Target, a GrpB family protein from Coemansia: MALYLRRAPRHIAEPLYVIDYKPEWATIFTKESARIKKRCQRKIIGIDHIGSTSIPGLAAKAIIDIAVLVKDWQLMPLICENLDEIGYMYKGDCGREGREYFTRIGFHVHLMRYDAPHYLRQLAFAECLRNSQETRDNYAELKRMLAKKWFEKPSEGLEYNKDKEGFILDVLDRAGWGDEMQARILKQVEQRLFIYK

Starting design, an 83-residue minibinder: MKLKPEDFSERVLTFFNYLMQSPPEVIKDSMDDLEELLEEALEEGEEQAEAVKELFLRYFPDSEFKEEVERALERARRRHRRR

A model of the two together, with the target as the first chain:
């Protein structure tokens, strides 16, 4: 039996692949967003297309990452039930406190508070990607290189997350990520969601 | 044989990404979907269907699923021949 198959839990190892950007990803998001909104109704305050498929021209895995935003975390168990009713499998926080994770074929849902640091950091990184063709190209090249390296042995691809995280941290550091930028992004989210403090 | 992501359709890649994050019971419940993907691969040729099976076995090498993918491919072959 091949040794690499015994070292990683199955739910951590995933196929590493990258395909060219598809404009259809935005339409797929819009349709799924409507399904989620219809079920969750007033319990959520926003739904965002996040991750690489939300950035035009960026090569990515064909997985639509969705942020489902709440103001009142006490509603999380009811939202979990709503997501289960439309086919989402609850995965727990997967080691990221303040984010509950759900999967359906082709979709990854991240249930978070609108002011969660992880959500704001994702927005900051997306802003960097949208504002720089060079950053998009470098990120895509890194992802394609890693996909070639780990495609046949995804259980050995745990290094993929580490290599990506290093790139993300470098981009954010060069952009000045810190308390001031986080506060600016939070204010933008609050304005977009009509949250007045 | 070296498998590359370019050798597979988006549907195959998305399906396997989902299975890799799923518990064993979901994987077993997905064999009809795998059979459909294998039948689609047979439309491109036996070599493509074998590549999809090989990828599955590399991601799910434990014996509990080996027999299931073999049976799924055989069922897909029977359906393909009847078209």
């Amino acid at each position: 039996m091949a040794l690499y198959l015994r070292r990683a839990p199955r739910h951590i190892a995933e196929p590493l692949y990258v395909i060219d950007y598809k404009p259809e990803w935005a339409t797929i998001f819009t349709k799924e967003s409507a399904r989620i909104k219809k079920r969750c109704q007033r319990k959520i305050i926003g739904i965002d297309h996040i991750g690489s498929t939300s950035i035009p021209g960026l090569a990515a895995k064909a997985i639509i990452d969705i942020a489902v935003l709440v103001k009142d975390w006490q509603l999380m168990p009811l939202i979990c039930e709503n997501l289960d009713e439309i086919g989402y499998m609850y995965k727990g926080d997967c080691g990221r406190e303040g984010r509950e994770y759900f999967t359906r074929i082709g979709f990854h849902v991240h249930l978070m508070r609108y002011d969660a640091p992880h959500y704001l950091r994702q927005l900051a990184f997306a802003e960097c990607l949208r504002n720089s063709q060079e950053t998009r190209d470098n990120y895509a090249e890194l992802k394609r290189m890693l996909a070639k390296k780990w495609f046949e042995k995804p259980s050995e691809g745990l290094e993929y997350n580490k290599d990506k995280e290093g790139f993300i941290l470098d981009v954010l550091d060069r952009a000045g990520w810190g308390d001031e930028m986080q506060a600016r992004i939070l204010k933008q989210v609050e304005q977009r969601l009509f949250i007045y403090k | 044989m070296k498998l590359k992501p370019e050798d597979f359709s988006e549907r195959v890649l998305t399906f396997f990404n989902y299975l890799m994050q799923s518990p064993p019971e979901v994987i077993k419940d997905s064999m009809d979907d795998l059979e459909e993907l294998l039948e689609e691969a047979l439309e491109e040729g036996e070599e493509q269907a074998e590549a999809v099976k090989e990828l599955f076995l590399r991601y799910f090498p434990d014996s509990e699923f080996k027999e299931e993918v073999e049976r799924a491919l055989e069922r897909a072959r029977r359906r393909h021949r009847r078209r």

The site consisted mostly of target loops, including Ala13 to Lys22, Ala62 and Ile63, and Phe151 and Glu152, together with strand residues such as Met89, Lys91 and His108. The binder laid its first helix across this surface, while its N-terminal loop and third helix gathered around the target's Phe151. All structures and binding outcomes described here were computed, not measured.

Round 1 tested Glu10→Tyr + Met20→Tyr in the binder's first helix, and predicted binding dropped sharply. Glu10 had formed a salt bridge with the target's Lys22 and rested against its Ile19 and Ala62, while Met20 had lain on target Ala13, Glu14, Pro15 and Pro154. The pair replaced a charge and a flexible chain with rigid rings. The variant could not be placed reliably, and the two effects could not be separated. The starting sequence remained the working design.

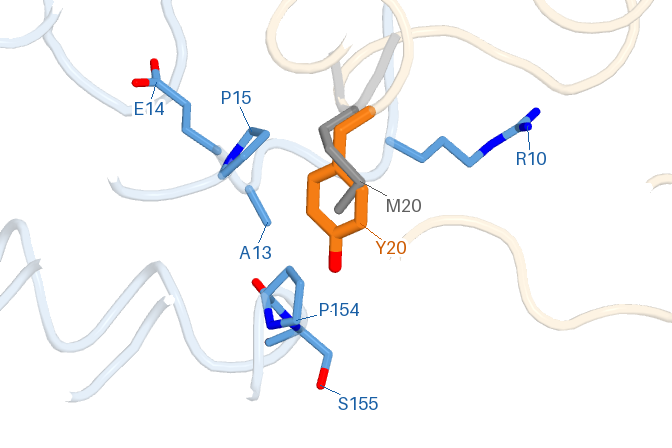
Met20→Tyr near target Ala13, Glu14, Pro15 and Pro154, with the old side chain in gray, the new one in orange and target residues in blue. In every panel, a dashed line is a polar contact in that particular model; the description keeps to bonds found in a majority of the models.

With Phe65→Lys, in round 2, the binder likely ranked below the working design. Phe65, in the fourth helix, had no consistent contact with the target, and the variant's placement was uncertain, so contacts did not explain the loss. A charge in place of a hydrophobic ring may have disturbed the binder's own fold.

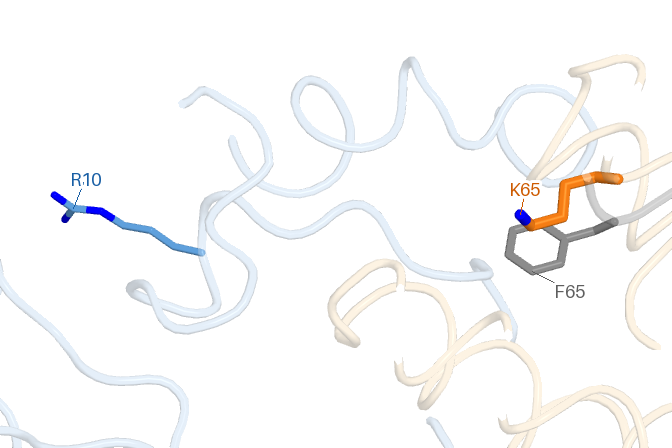
Phe65→Lys, shown with target Arg10.

Taken on its own in round 3, Lys4→Pro appeared to disfavor binding in the model. Lys4, in the N-terminal loop, had only grazed the target's Phe151, and no dependable complex emerged. Proline restricts the backbone and might have misaligned the neighboring binder residue Leu3, whose backbone hydrogen-bonded to target Glu152.

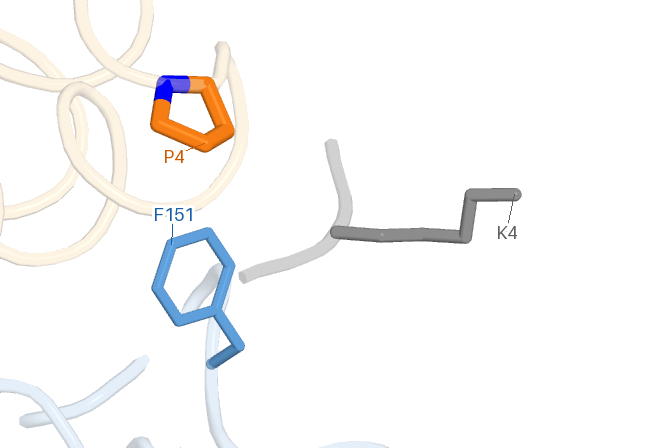
Lys4→Pro beside target Phe151, with the variant overlaid on the earlier design's pose.

Once Met20→Tyr + Ser22→Asn was introduced in round 4, the binder was predicted to bind more loosely. Met20 had fitted against the target's Pro15 and Pro154, whereas Ser22, in the loop after the first helix, had only brushed target Arg10, Met89 and Lys91. The new arrangement was unresolved. Both variants containing Tyr20 had now lost ground, but neither had tested it alone.

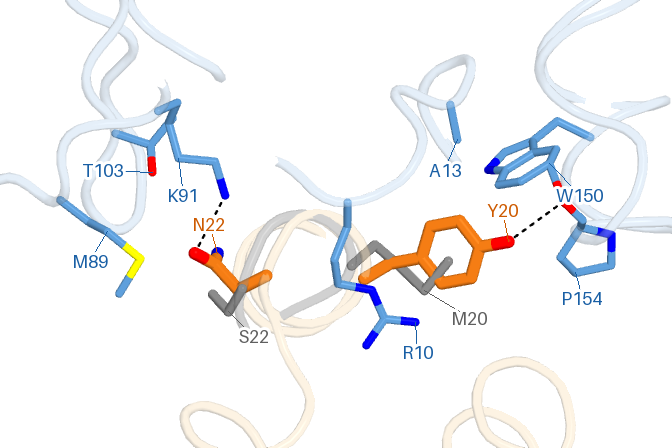
Met20→Tyr + Ser22→Asn, with target Ala13, Met89, Lys91 and Pro154.

With Asn17→Ala, in round 5, the modelled complex seemed more loosely bound and had no well-defined geometry. From the first helix, Asn17 had donated a hydrogen bond to the target's Glu14 and leaned on its Pro15 and Ile63. Alanine suits a helix but has no side-chain amide, so the loss of that polar link was a plausible cause.

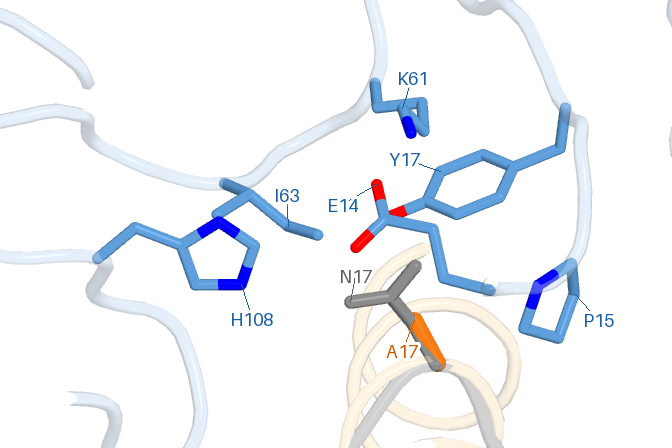
Asn17→Ala among target Glu14, Pro15, Ile63 and His108.

Given Lys4→Ala + Pro5→Tyr in round 6, predicted binding fell steeply. Pro5 had sat against the target's Tyr17 and Phe151, a common pairing of proline with aromatic rings, while Lys4 had made little contact. The variant found no convincing position on the target, which left open whether either change or their combination was responsible.

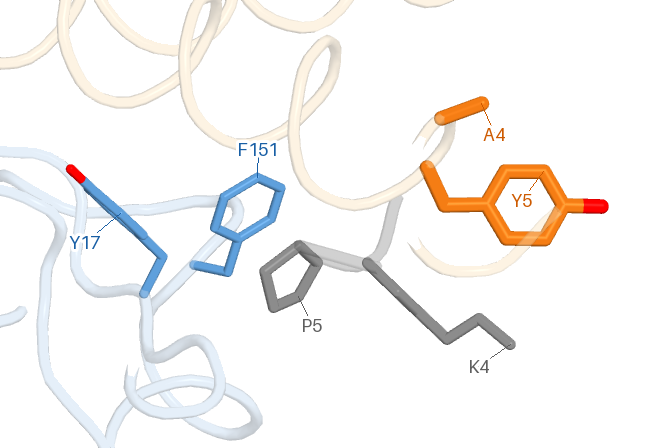
Lys4→Ala + Pro5→Tyr near target Tyr17 and Phe151, overlaid on the earlier design's pose.

With Glu10→Phe, in round 7, the binder likely ranked far below the working design, and its placement was again unreliable. Phenylalanine could in principle have suited the target's Ile19 and Ala62, but it could not replace the salt bridge to target Lys22. Read alongside round 1, this suggested that the position needed its negative charge, had no room for a ring, or both.

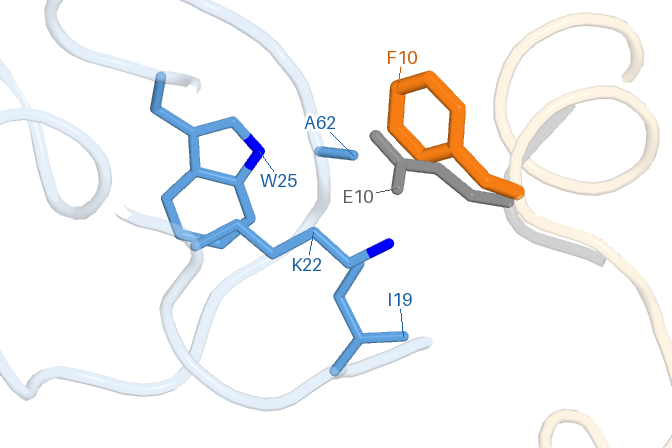
Glu10→Phe near target Ile19, Lys22, Trp25 and Ala62, overlaid on the earlier design's pose.

By itself, Tyr18→Phe appeared to be binding-neutral in the round 8 prediction. Like the tyrosine, the new first-helix ring lay against the target's Arg104 and Ile105, and it also reached target Met89. Binder Asn17 gained a hydrogen bond to target His108. The hydroxyl therefore seemed dispensable, but removing it offered no clear advantage, and Tyr18 was retained.

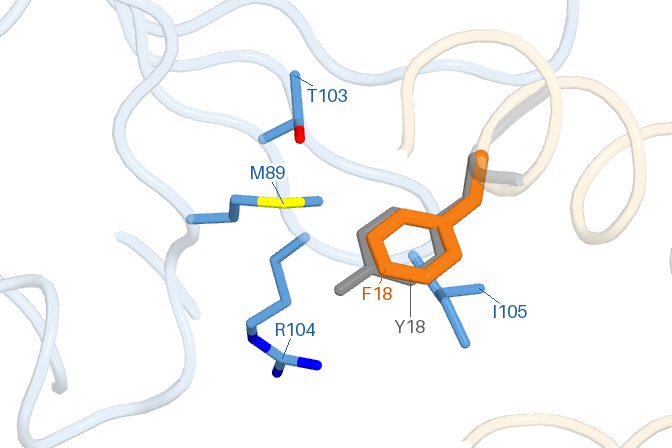
Tyr18→Phe with target Met89, Thr103, Arg104 and Ile105.

With Pro5→Leu in place for round 9, the binder was expected to hold the target more loosely. Leucine kept the position hydrophobic, yet the variant had no trustworthy pose to compare with proline's contacts on target Tyr17 and Phe151. Hydrophobicity alone was apparently not enough at this loop position, and shape probably mattered too.

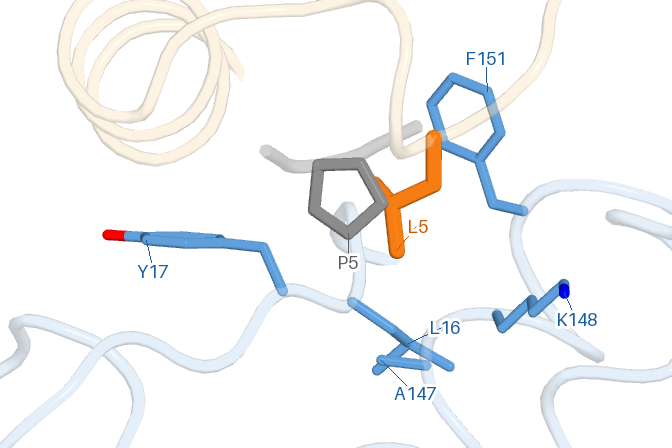
Pro5→Leu with target Leu16, Tyr17, Ala147, Lys148 and Phe151.

With Val26→Leu, in round 10, the predicted complex seemed less tightly bound. Val26, in the second helix, had rested on the target's Met89. The longer leucine may have crowded that contact or the binder's own helices, although the model was too uncertain to show either. The working design was still the starting sequence.

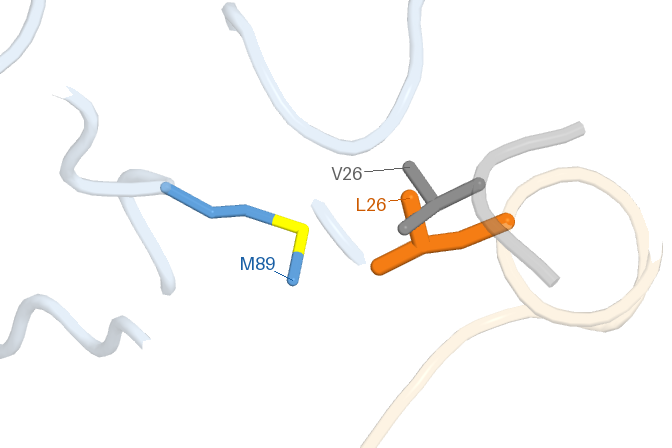
Val26→Leu beside target Met89.

Given Thr14→Gln in round 11, predicted binding rose substantially. Thr14, in the first helix, had only skimmed the target's Tyr17, Ala62, Ile63, Ile105 and Gly106. Glutamine settled against Ala62 and Gly106 and hydrogen-bonded to the Ala62 backbone, suggesting that its longer polar side chain spanned a gap that threonine could not.

Elsewhere, binder Lys2 gained a salt bridge to target Glu152, and binder Tyr18 reached target Thr103. The hydrogen bond to target His108 passed from binder Gln21 to Asn17, and binder Phe15 eased away from target Ile105. This variant became the working design.

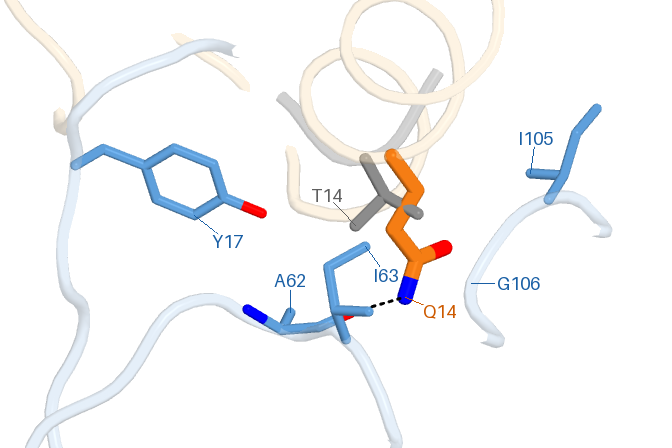
Thr14→Gln among target Tyr17, Ala62, Ile63, Ile105 and Gly106.

With Phe15→Leu, in round 12, the binder likely ranked below the new working design. Leucine made firmer contact with the target's Ile105 than phenylalanine had, and binder Glu10 and Phe16 gained contacts with target Trp25 and Pro15, respectively. However, binder Lys2 lost its salt bridge to target Glu152, Leu3 stopped leaning on that residue, and Glu10 no longer lay against target Lys22. These more distant losses may have outweighed the gains.

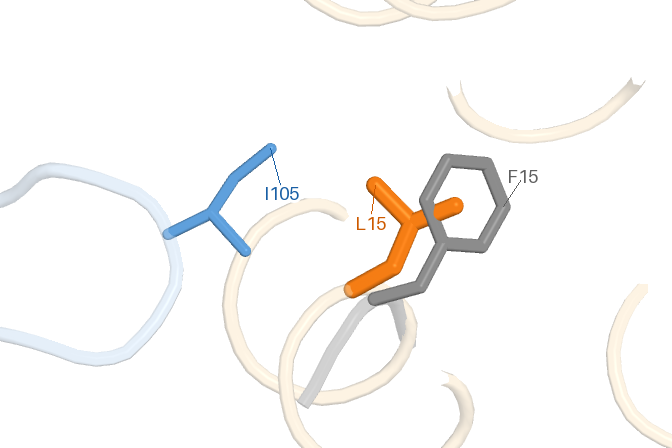
Phe15→Leu beside target Ile105.

Taken alone in round 13, Tyr59→Phe appeared to disfavor predicted binding strongly. Tyr59, in the third helix, had lain against the target's Pro15, Glu152 and Pro154 and hydrogen-bonded to the backbone of its Phe151. Phenylalanine lost that bond and touched only target Trp150 and Pro154. Binder Leu3 and Phe8 also lost their holds on target Glu152 and Phe151, respectively. New hydrogen bonds from binder Arg58 to the Phe151 backbone and from binder Gln21 to target His108 did not compensate. Unlike the hydroxyl of Tyr18, this one seemed to anchor a whole group of contacts.

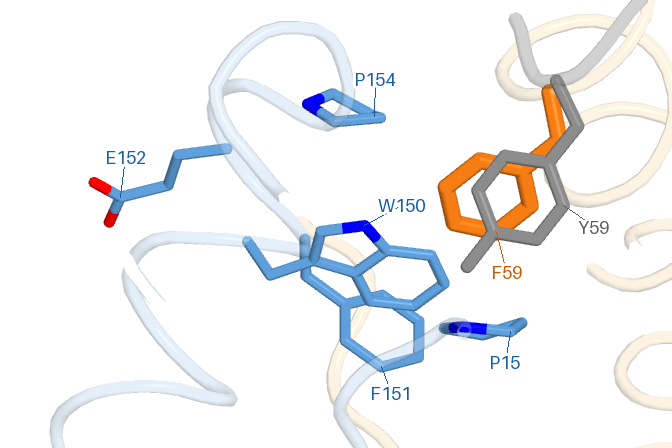
Tyr59→Phe with target Pro15, Trp150, Phe151, Glu152 and Pro154.

Once Tyr18→Ser + Ser22→Ile was introduced in round 14, the binder was predicted to bind far more loosely. The Tyr18 ring had covered the target's Met89, Thr103, Arg104 and Ile105, whereas serine engaged only target His108, with a hydrogen bond. Ile22 lodged against target Lys91 and Tyr101. The whole binder shifted, bringing its Asp33 and Leu37 onto target Ile105 and pulling its Lys2 and Leu3 off target Glu152. Either the missing ring or the added bulk could have driven the move.

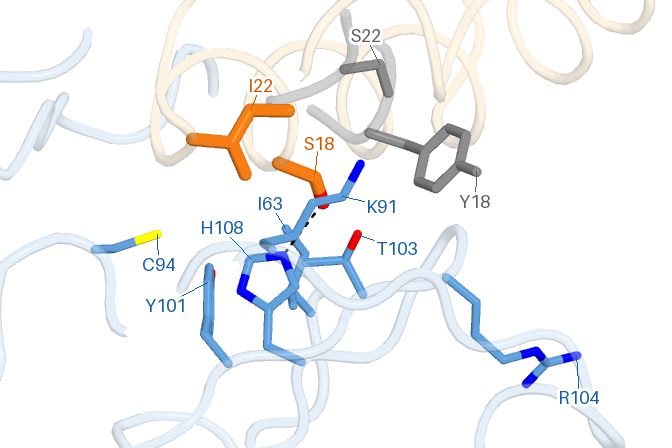
Tyr18→Ser + Ser22→Ile with target Lys91, Tyr101, Thr103, Arg104 and His108.

With Ser22→Asn, in round 15, the modelled complex seemed much more loosely bound and lacked a clear pose. Serine's faint contacts with the target's Met89 and Lys91 did not account for so large a loss. Every variant with a larger residue here had fared worse, and this round isolated one such change. Serine may have been needed for its small size, or to shape the turn between the binder's first two helices.

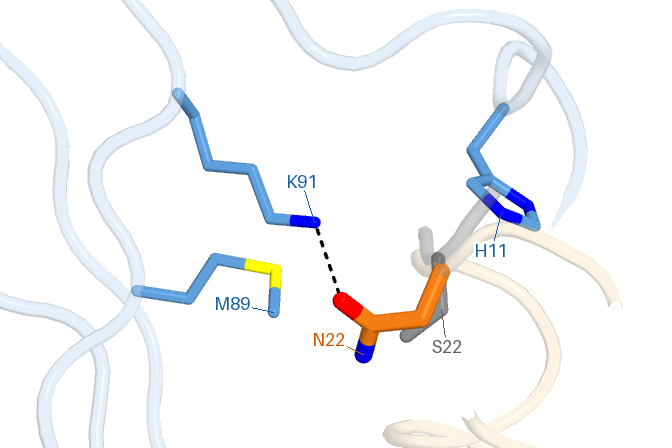
Ser22→Asn near target His11, Met89 and Lys91.

Given Gln21→Phe in round 16, predicted binding dropped. At the end of the first helix, Gln21 had touched the target's Ile12 and Tyr101 and hydrogen-bonded to its Glu14 and Tyr101. Phenylalanine kept a backbone hydrogen bond to target Lys91 and lay against target Ile12, Glu14 and His108, but could make neither side-chain bond. Binder Met20 also lost contact with target Glu14, while binder Glu10 gained a bond to target Trp25. This partly polar patch appeared to suit an amide better than a ring.

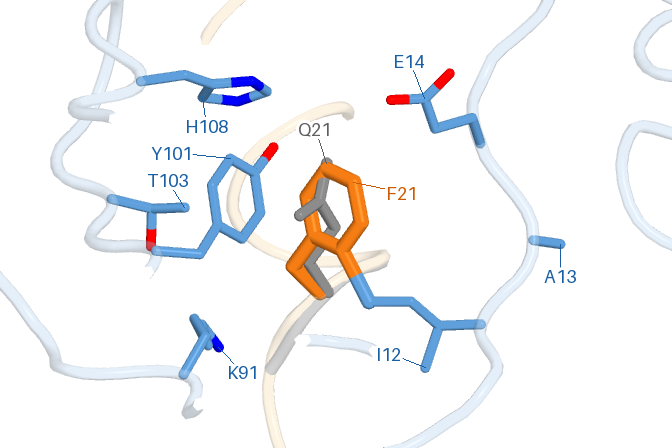
Gln21→Phe among target Ile12, Glu14, Lys91, Tyr101 and His108.

With Pro5→Trp + Leu13→Met, in round 17, the binder likely ranked above the working design. Tryptophan kept proline's contacts with the target's Tyr17 and Phe151, extended to its Val18, Arg144, Ala147 and Lys148, and hydrogen-bonded to the Val18 backbone. Met13, in the first helix, added target Pro15 to leucine's contacts with the same two aromatic residues. Binder Asn17 regained its bond to target Glu14, while binder Lys2 lost its salt bridge and Gln14 packed less closely on target Ala62.

The broad indole, with its hydrogen-bond donor, may have fitted this surface in a way that leucine and tyrosine had not. Neither change was tested alone, however, so the gain belonged to the pair, and both were kept.

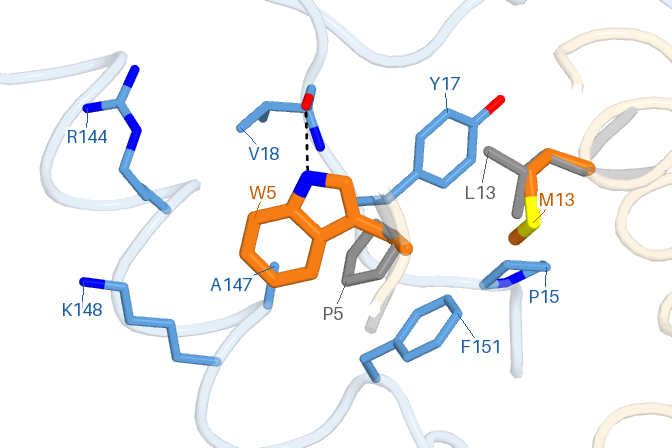
Pro5→Trp + Leu13→Met with target Pro15, Tyr17, Val18, Arg144, Ala147, Lys148 and Phe151.

The best design overall thus carried Pro5→Trp + Leu13→Met + Thr14→Gln. It had a confidently modelled interface and was predicted to bind far better than the starting design.

Final design: MKLKWEDFSERVMQFFNYLMQSPPEVIKDSMDDLEELLEEALEEGEEQAEAVKELFLRYFPDSEFKEEVERALERARRRHRRR

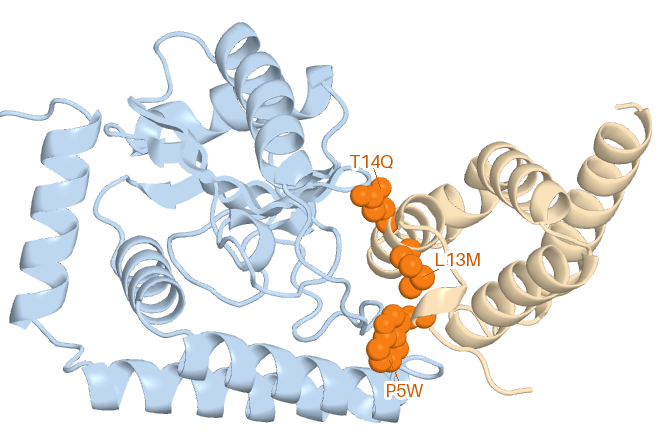
The whole final complex, with the target in pale blue, the binder in pale orange and the side chains that differ from the start as orange spheres.

Overall, the predictions favored a binder that surrounded the target's Tyr17 and Phe151 with hydrophobic side chains and secured them with well-placed hydrogen bonds. Binder Trp5 and Met13, favored as a pair, covered both rings, with Phe8 and Leu55 also on Phe151. Position 59 needed tyrosine's hydroxyl for the Phe151 backbone, while Leu3 and Arg58 held target Glu152.

Along the first helix, the predictions favored an acid at position 10 facing target Lys22 and amides at three positions: Gln14 for the target's Ala62 backbone, Asn17 for its Glu14 and His108, and Gln21 for its Tyr101. Either tyrosine or phenylalanine served at position 18, over target Arg104 and Ile105, and methionine remained the best-supported choice at position 20.

The predictions argued against replacing Glu10 or Gln21 with aromatic rings, trimming Asn17, and enlarging Ser22 or Val26. They also disfavored proline at position 4, leucine at 5 or 15, and lysine at 65, so even binder residues with little or no target contact could not be assumed free to vary.